# Tuning a minibinder against a DUF2513 protein

The starting design was a 70-residue minibinder that set two helices against the strands and loops of its target, a bacterial DUF2513 domain-containing protein.

Target sequence: MICDLNLIRKLILAVEAGPTGYVQDEIEINGYSEEQIGYHAYLLINAGLANGIDVTTIADTSPQWTILHLTSAGHDFADAARDESIWQKATGIAKEKAGNVTLDVMKQILIHLINKTLGFDDS

Starting design: NNRMNPTPAERVEDGRILATLAPALVFRAKRLTPESVKAILDRTARDHDLGAERPELDAIYDATMRVKAQ

The predicted pose of the binder on its target:
């Protein structure tokens, strides 16, 4: 299953938009199946952007995870991803540099762009 | 470490795992078999060493089965 960066964006923003720090309800995203959502939750957790629980069964054809909460890096990613201009700039940079847009590439680009935009000088 | 006697920090983390697992299984109740629900609970208990939380795991199973029956 291919990493769909539009789903990554929608999923991480939906997690952050929840009323509590812990996810209380399953997230549904129009145009995406439960299998796609569960797999992209796995991708976010594997990338260190979220913590969660493996809910994969023997009948599943892809890793299925559910998100507990975002990590600090996940919140940084979500903050950058919320801005349409930053998101489009990041996807453009990733496509130009790599020819493929992956979650790890997007993570690095978005964190860099938001740090530059905010004048972040963390040492 | 015998996780039948978790530390206070382990209890907090175990509680967070249980708090997410419950709604995740309840939400999936209609499409999961009882065997799949038990398998997820048993794997989660092994992966996170939740031996002391057996009553909570059993309560999650029962809640999931109630929703499945609706």
């Amino acid at each position: 299953m291919i990493c769909d960066l539009n789903l990554i964006r929608k999923l991480i923003l939906a997690v952050e938009a929840g009323p509590t720090g812990y996810v209380q309800d399953e997230i549904e995203i129009n145009g995406y199946s439960e299998e796609q959502i569960g797999y992209h939750a796995y991708l976010l957790i594997n990338a260190g952007l979220a913590n969660g629980i493996d809910v994969t069964t023997i009948a599943d054809t892809s890793p299925q995870w559910t998100i507990l909460h975002l990590t600090s890096a996940g919140h940084d990613f979500a903050d950058a991803a919320r801005d349409e201009s930053i998101w489009q700039k990041a996807t453009g940079i990733a496509k130009e540099k790599a020819g493929n847009v992956t979650l790890d590439v997007m993570k690095q680009i978005l964190i860099h762009l938001i740090n530059k935009t905010l004048g972040f000088d963390d040492s | 470490n015998n996780r039948m006697n978790p530390t206070p920090a382990e209890r907090v983390e175990d509680g967070r795992i249980l708090a997410t697992l419950a709604p995740a299984l309840v939400f999936r109740a209609k499409r999961l078999t009882p065997e799949s629900v038990k398998a997820i609970l048993d794997r989660t208990a092994r992966d996170h060493d939740l031996g002391a939380e057996r009553p909570e795991l059993d309560a999650i199973y029962d809640a999931t089965m109630r929703v499945k029956a609706q």

On the binder's first helix, I17, T20 and L21 gathered around target I53, with T20 also touching target L68. Binder R16 hydrogen-bonded to target Y22, and A24 met target T66. Farther along, F27 lay against target E26 and E28, while R28 and R31 formed salt bridges with target E26 and E34, respectively. From the second helix, S36, I40 and R43 covered the target's stretch from D54 to T57.

Nothing was measured at the bench: all structures and binding effects here are computed predictions.

## Trial 1: Positions 21 and 40

I'd call L to F at position 21, with I to Y at position 40, a loser for predicted binding. Binder L21 had rested on target I53, and I40 on target V55 and T57. Aromatic rings may have been too bulky there, but the variant could not be placed reliably, so its contacts were unknown. The starting design stayed.

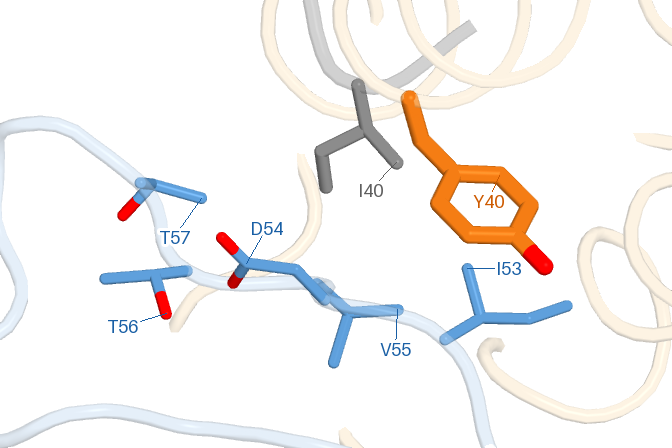
I to Y at position 40, laid onto the earlier pose, with the old side chain gray, the new one orange and target I53 through T57 blue. Throughout, dashed lines are the polar contacts of just the one model drawn; the discussion ignores those that don't recur across predictions.

## Trial 2: Position 20

With T to R at position 20, the binder was predicted to bind far better. Threonine had touched only target I53 and L68. Arginine kept both, reached target V23, formed a salt bridge with target E26, and hydrogen-bonded to target T66 and the I67 backbone. Binder A24 lost its contact with target T66.

Arginine probably suited this mixed surface because its long stem can lie along hydrophobic residues while its charged tip finds polar partners. This became the best design so far.

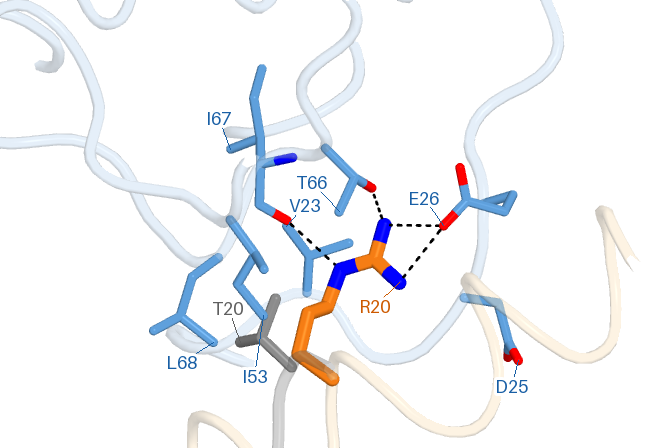
T to R at position 20, with target V23, E26, I53, T66, I67 and L68.

## Trial 3: Positions 23 and 36

The verdict on P to R at position 23, with S to D at position 36, was reduced predicted binding. Proline had only grazed the target's Q24 to E26 loop, whereas arginine leaned on target Y22 and L68. Binder D36 touched target T57, as serine had.

The pose shifted, and despite some new contacts, R16 left target Y22 and R20 lost target V23 and its bridge to target E26. That rearrangement may explain the decline. Neither mutation was kept.

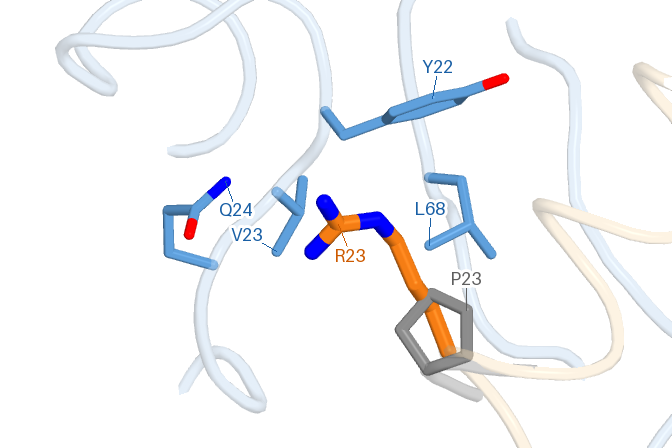
P to R at position 23, with the old binder laid onto the new pose beside target Y22, V23, Q24 and L68.

## Trial 4: Positions 27 and 43

F to I at position 27, with R to G at position 43, probably impaired binding, and the predicted loss was large. Binder F27 had covered target E26, E28 and E34. R43 had formed a salt bridge with target D54 and hydrogen bonds to the backbone of target D54 and T56.

No dependable pose emerged. Glycine cannot replace those side-chain bonds and tends to loosen helices, though losing the ring may also have mattered. Both mutations were dropped.

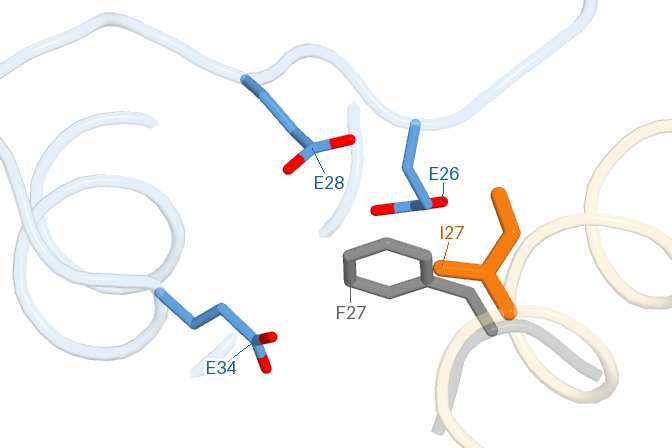
F to I at position 27, laid onto the earlier pose, with target E26, E28 and E34.

## Trial 5: Positions 23 and 32

For P to R at position 23, with L to I at position 32, the computed binding outlook was likely neutral. This time R23 paired with target D25 and hydrogen-bonded to the target's Q24 backbone. In the binder's loop, I32 settled against target T57, which leucine had only brushed, while binder I40 lost that contact. The new contacts brought no clear net benefit, and neither mutation stayed.

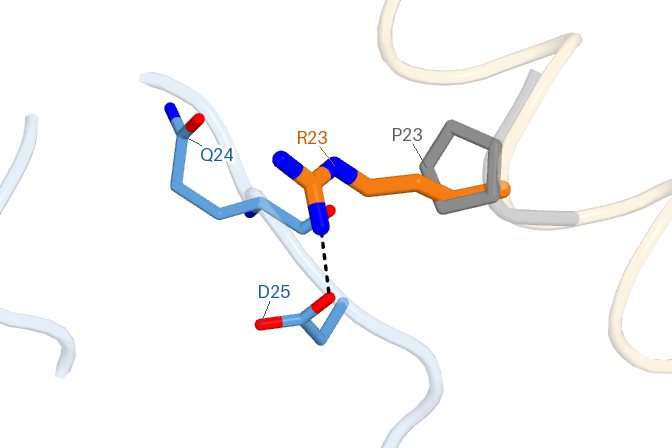
P to R at position 23, with target Q24 and D25.

## Trial 6: Positions 16 and 24

The variant with R to H at position 16 and A to W at position 24 went down as a predicted improvement. Histidine kept arginine's contact with target Y22. Alanine had scarcely reached the target, but tryptophan spread across target V55 and T66.

Binder R28 gained a bridge to target E34, while R20 lost its bridge to target E26 and its packing against target T66, and F27 left target E28. The large ring plausibly filled spare room, although neither mutation was tested alone. Both entered the best design so far.

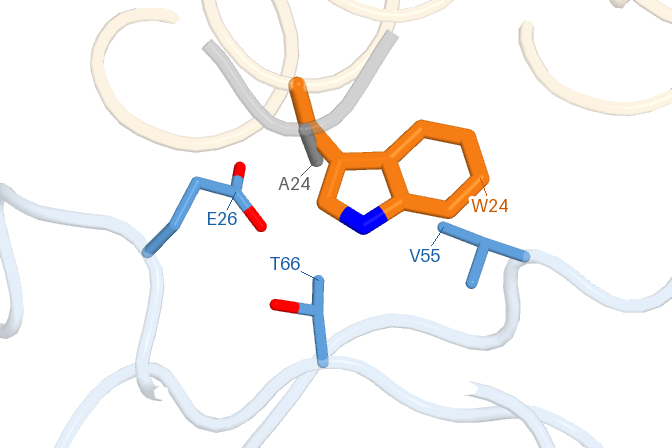
A to W at position 24, with target E26, V55 and T66.

## Trial 7: Positions 17 and 27

I'd call I to T at position 17, with F to K at position 27, a winner for predicted binding. Threonine stayed against target I53, like isoleucine. Phenylalanine by now only skimmed target E26, whereas lysine formed salt bridges with target E26 and E28. Binder R20 also came against target E26, and H48 hydrogen-bonded to the target's G52 backbone.

A positive charge seemed a natural match for this acidic loop, but the gain belonged to the pair. Both were carried forward.

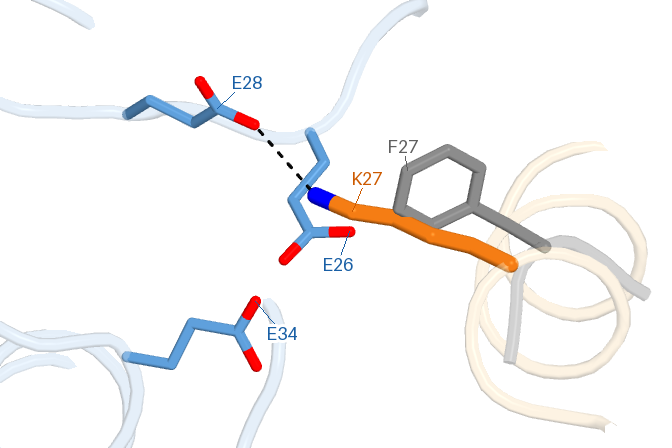
F to K at position 27, with target E26, E28 and E34.

## Trial 8: Position 23

With P to Q at position 23, the binder was expected to bind about the same. Proline had no lasting contact, while glutamine hydrogen-bonded to the target's Q24 backbone. Binder I40 lost target T57. A hydrogen bond at the rim may gain little when water can do the same job. Proline stayed.

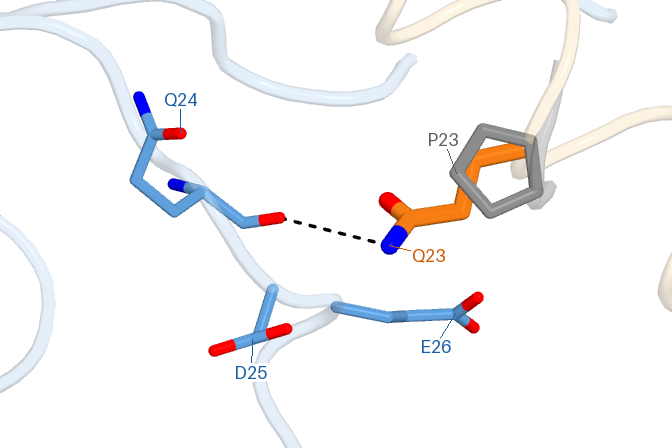
P to Q at position 23, with target Q24, D25 and E26.

## Trial 9: Positions 21 and 45

The verdict on L to V at position 21, with A to E at position 45, was essentially unchanged predicted binding. Valine still reached target I53, suggesting that a smaller hydrophobic side chain sufficed. Position 45, on the second helix, had no regular target partner before or after. Binder R20 lost its hydrogen bond to target T66 without evident cost. Neither mutation was adopted.

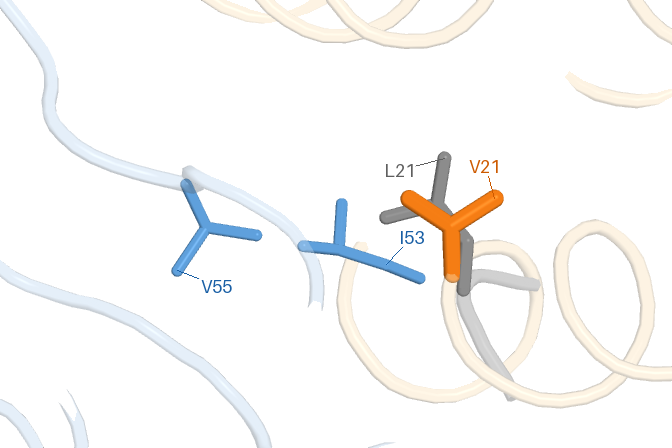
L to V at position 21, with target I53 and V55.

## Trial 10: Positions 31 and 32

R to H at position 31, with L to T at position 32, probably impaired binding, according to the prediction. Binder R31 had bridged to target E34, and L32 had brushed target T57. Neither replacement held a contact. Histidine is shorter than arginine and mostly uncharged, so the lost bridge was a plausible cause, though the loop mutation may have contributed. Both were discarded.

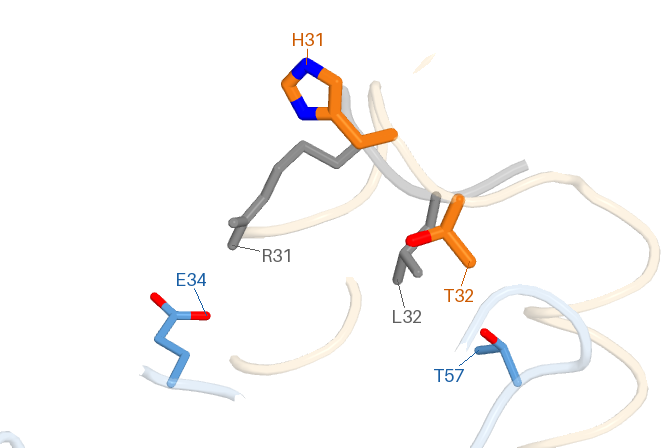
R to H at position 31 and L to T at position 32, with target E34 and T57.

## Trial 11: Position 20

For R to E at position 20, the computed binding outlook was likely negative. Glutamate still touched target I53 and L68 and hydrogen-bonded to target T66, but lost arginine's contacts with target V23 and E26. A shorter, negative side chain presumably made a poor neighbor for that acidic loop. Arginine stayed.

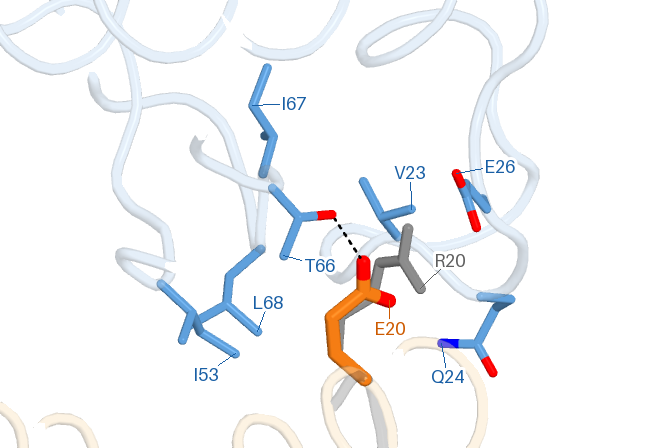
R to E at position 20, with target V23, E26, I53, T66 and L68.

## Trial 12: Positions 23 and 47

The variant with P to Q at position 23 and D to N at position 47 came out as a roughly equivalent binder in the prediction. Glutamine again found the target's Q24 backbone. Asparagine removed a negative charge near target D54 but gained no partner. Any relief from repulsion may have been offset as binder R20 lost target V23 and H48 lost its bond to target G52. The best design so far stood.

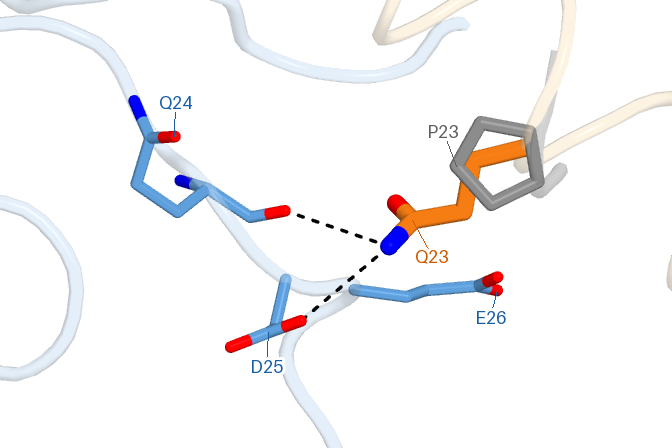
P to Q at position 23, beside target Q24, D25 and E26.

## Trial 13: Positions 31 and 43

I'd call R to Y at position 31, with R to Q at position 43, a heavy loser for predicted binding. These arginines had bridged to target E34 and D54, respectively, and R43 had also held the target's backbone. The variant's placement was too uncertain to read contacts from, but removing both charges plausibly loosened an anchor on each helix. Both arginines were retained.

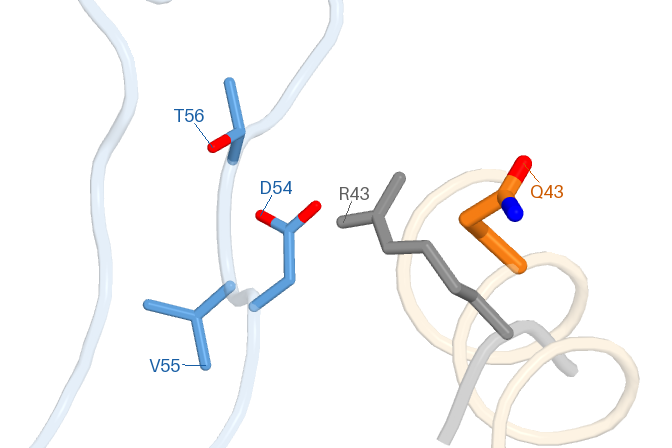
R to Q at position 43, with target D54, V55 and T56.

## Trial 14: Positions 20 and 28

With R to K at position 20 and R to N at position 28, the binder was predicted to bind far worse. Lysine lost the hydrogen bond to target T66 but remained well connected, bridging to target E26 and bonding to the backbone of target V23 and I67.

Asparagine lost R28's bridges to target E26 and E34, and the bridges from binder K27 and R31 to target E28 and E34 vanished too. That unravelling seemed the likelier cause, though neither mutation was isolated. Neither was kept.

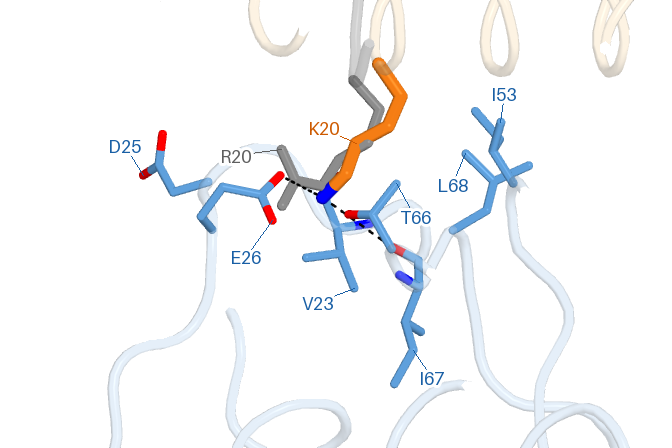
R to K at position 20, with target V23, E26, I53, T66, I67 and L68.

## Trial 15: Positions 24 and 40

The verdict on W to L at position 24, with I to L at position 40, was sharply reduced predicted binding. Binder L24 still touched target V55 and T66. L40 kept target V55 but lost target T57, which binder L32 picked up. Binder R20, L21 and K27 lost their links to target V23, I53 and E28, respectively.

Side-chain shape may have mattered for seating the helices, but the local contacts hardly explained so large a drop. Both mutations were dropped.

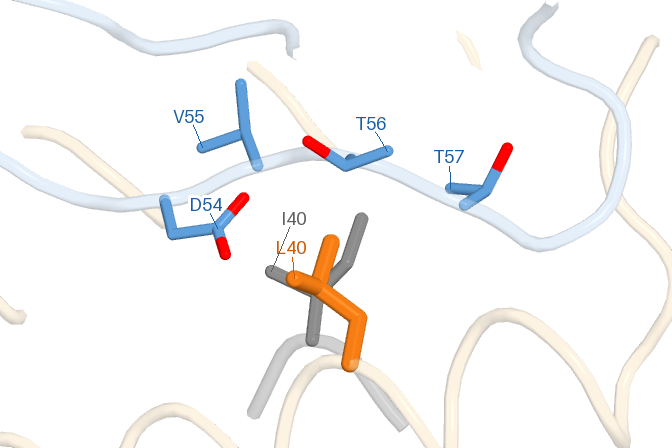
I to L at position 40, with target D54 through T57.

## Trial 16: Positions 20 and 28

R to H at position 20, with R to Y at position 28, probably impaired binding, by a wide predicted margin. Histidine kept target V23, T66 and L68 but lost target E26 and I53. Tyrosine replaced the bridges to target E26 and E34 with a hydrogen bond and packing at the former.

Binder K27 also lost target E28, and H48 lost target G52. Largely neutral rings seemed poor substitutes for long, positive side chains, and neither stayed.

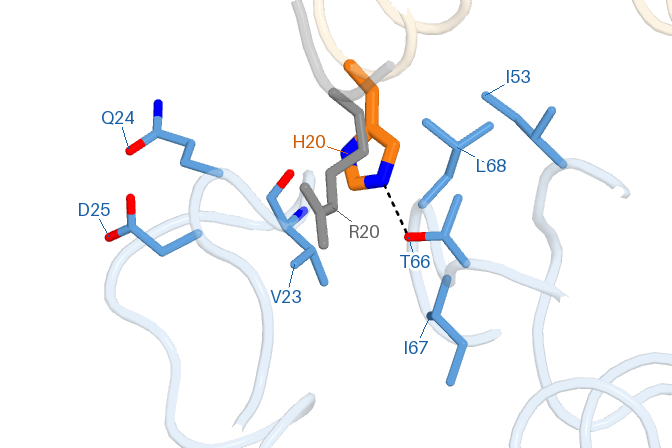
R to H at position 20, with target V23, I53, T66 and L68.

## Trial 17: Positions 40 and 47

For I to T at position 40, with D to N at position 47, the computed binding outlook was likely negative. Threonine kept target V55 but lost target T57, while asparagine again removed the charge near target D54 without making contact. Since N47 had been tolerated in trial 12, the smaller, more polar T40 was the likelier cause. Neither mutation was kept.

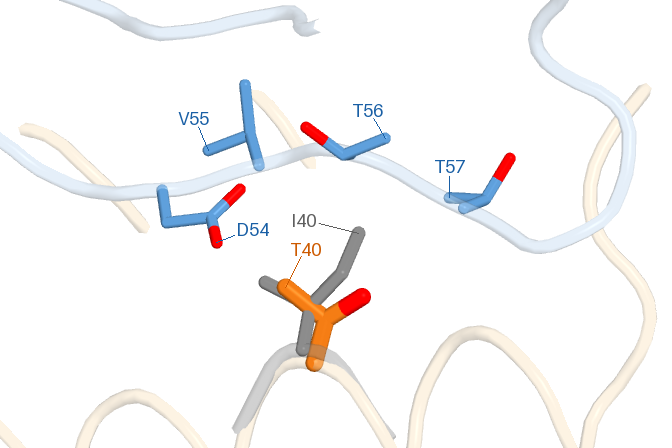
I to T at position 40, with target D54 through T57.

## What this target wants from a binder

The overall best design came from trial 7 and was predicted to bind far better than the start, with a confidently modelled interface. It carried R to H at position 16, I to T at position 17, T to R at position 20, A to W at position 24 and F to K at position 27.

Final design: NNRMNPTPAERVEDGHTLARLAPWLVKRAKRLTPESVKAILDRTARDHDLGAERPELDAIYDATMRVKAQ

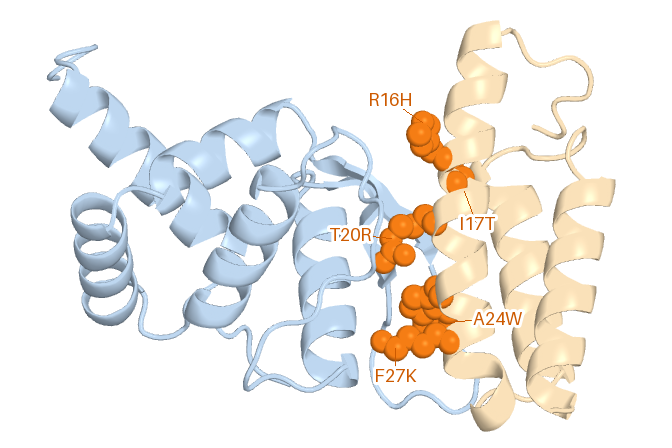
The final complex, with the target pale blue, the binder pale orange and side chains that differ from the start as orange spheres.

The predictions most clearly favored arginine at binder position 20, spanning the target's loop at V23 and E26 and its strands at I53, T66 and L68. It was the only gain traced to a single mutation. They also favored long, positive side chains at 27, 28 and 31, facing target E26, E28 and E34, and arginine at 43 against target D54 and the nearby backbone.

Between those charges, the preferred packing combined tryptophan at 24 and isoleucine at 40 around target V55, with an aliphatic residue at 21 against target I53. Binder H16 and T17 maintained contacts with target Y22 and I53, while mutations at 23, 45 and 47 offered no evident gain.

The predictions argued against a negative charge at 20. Less certainly, because the mutations came in pairs, they disfavored removing the arginines at 28, 31 or 43, placing aspartate at 36, putting aromatic rings at 21 and 40, or replacing W24 or I40.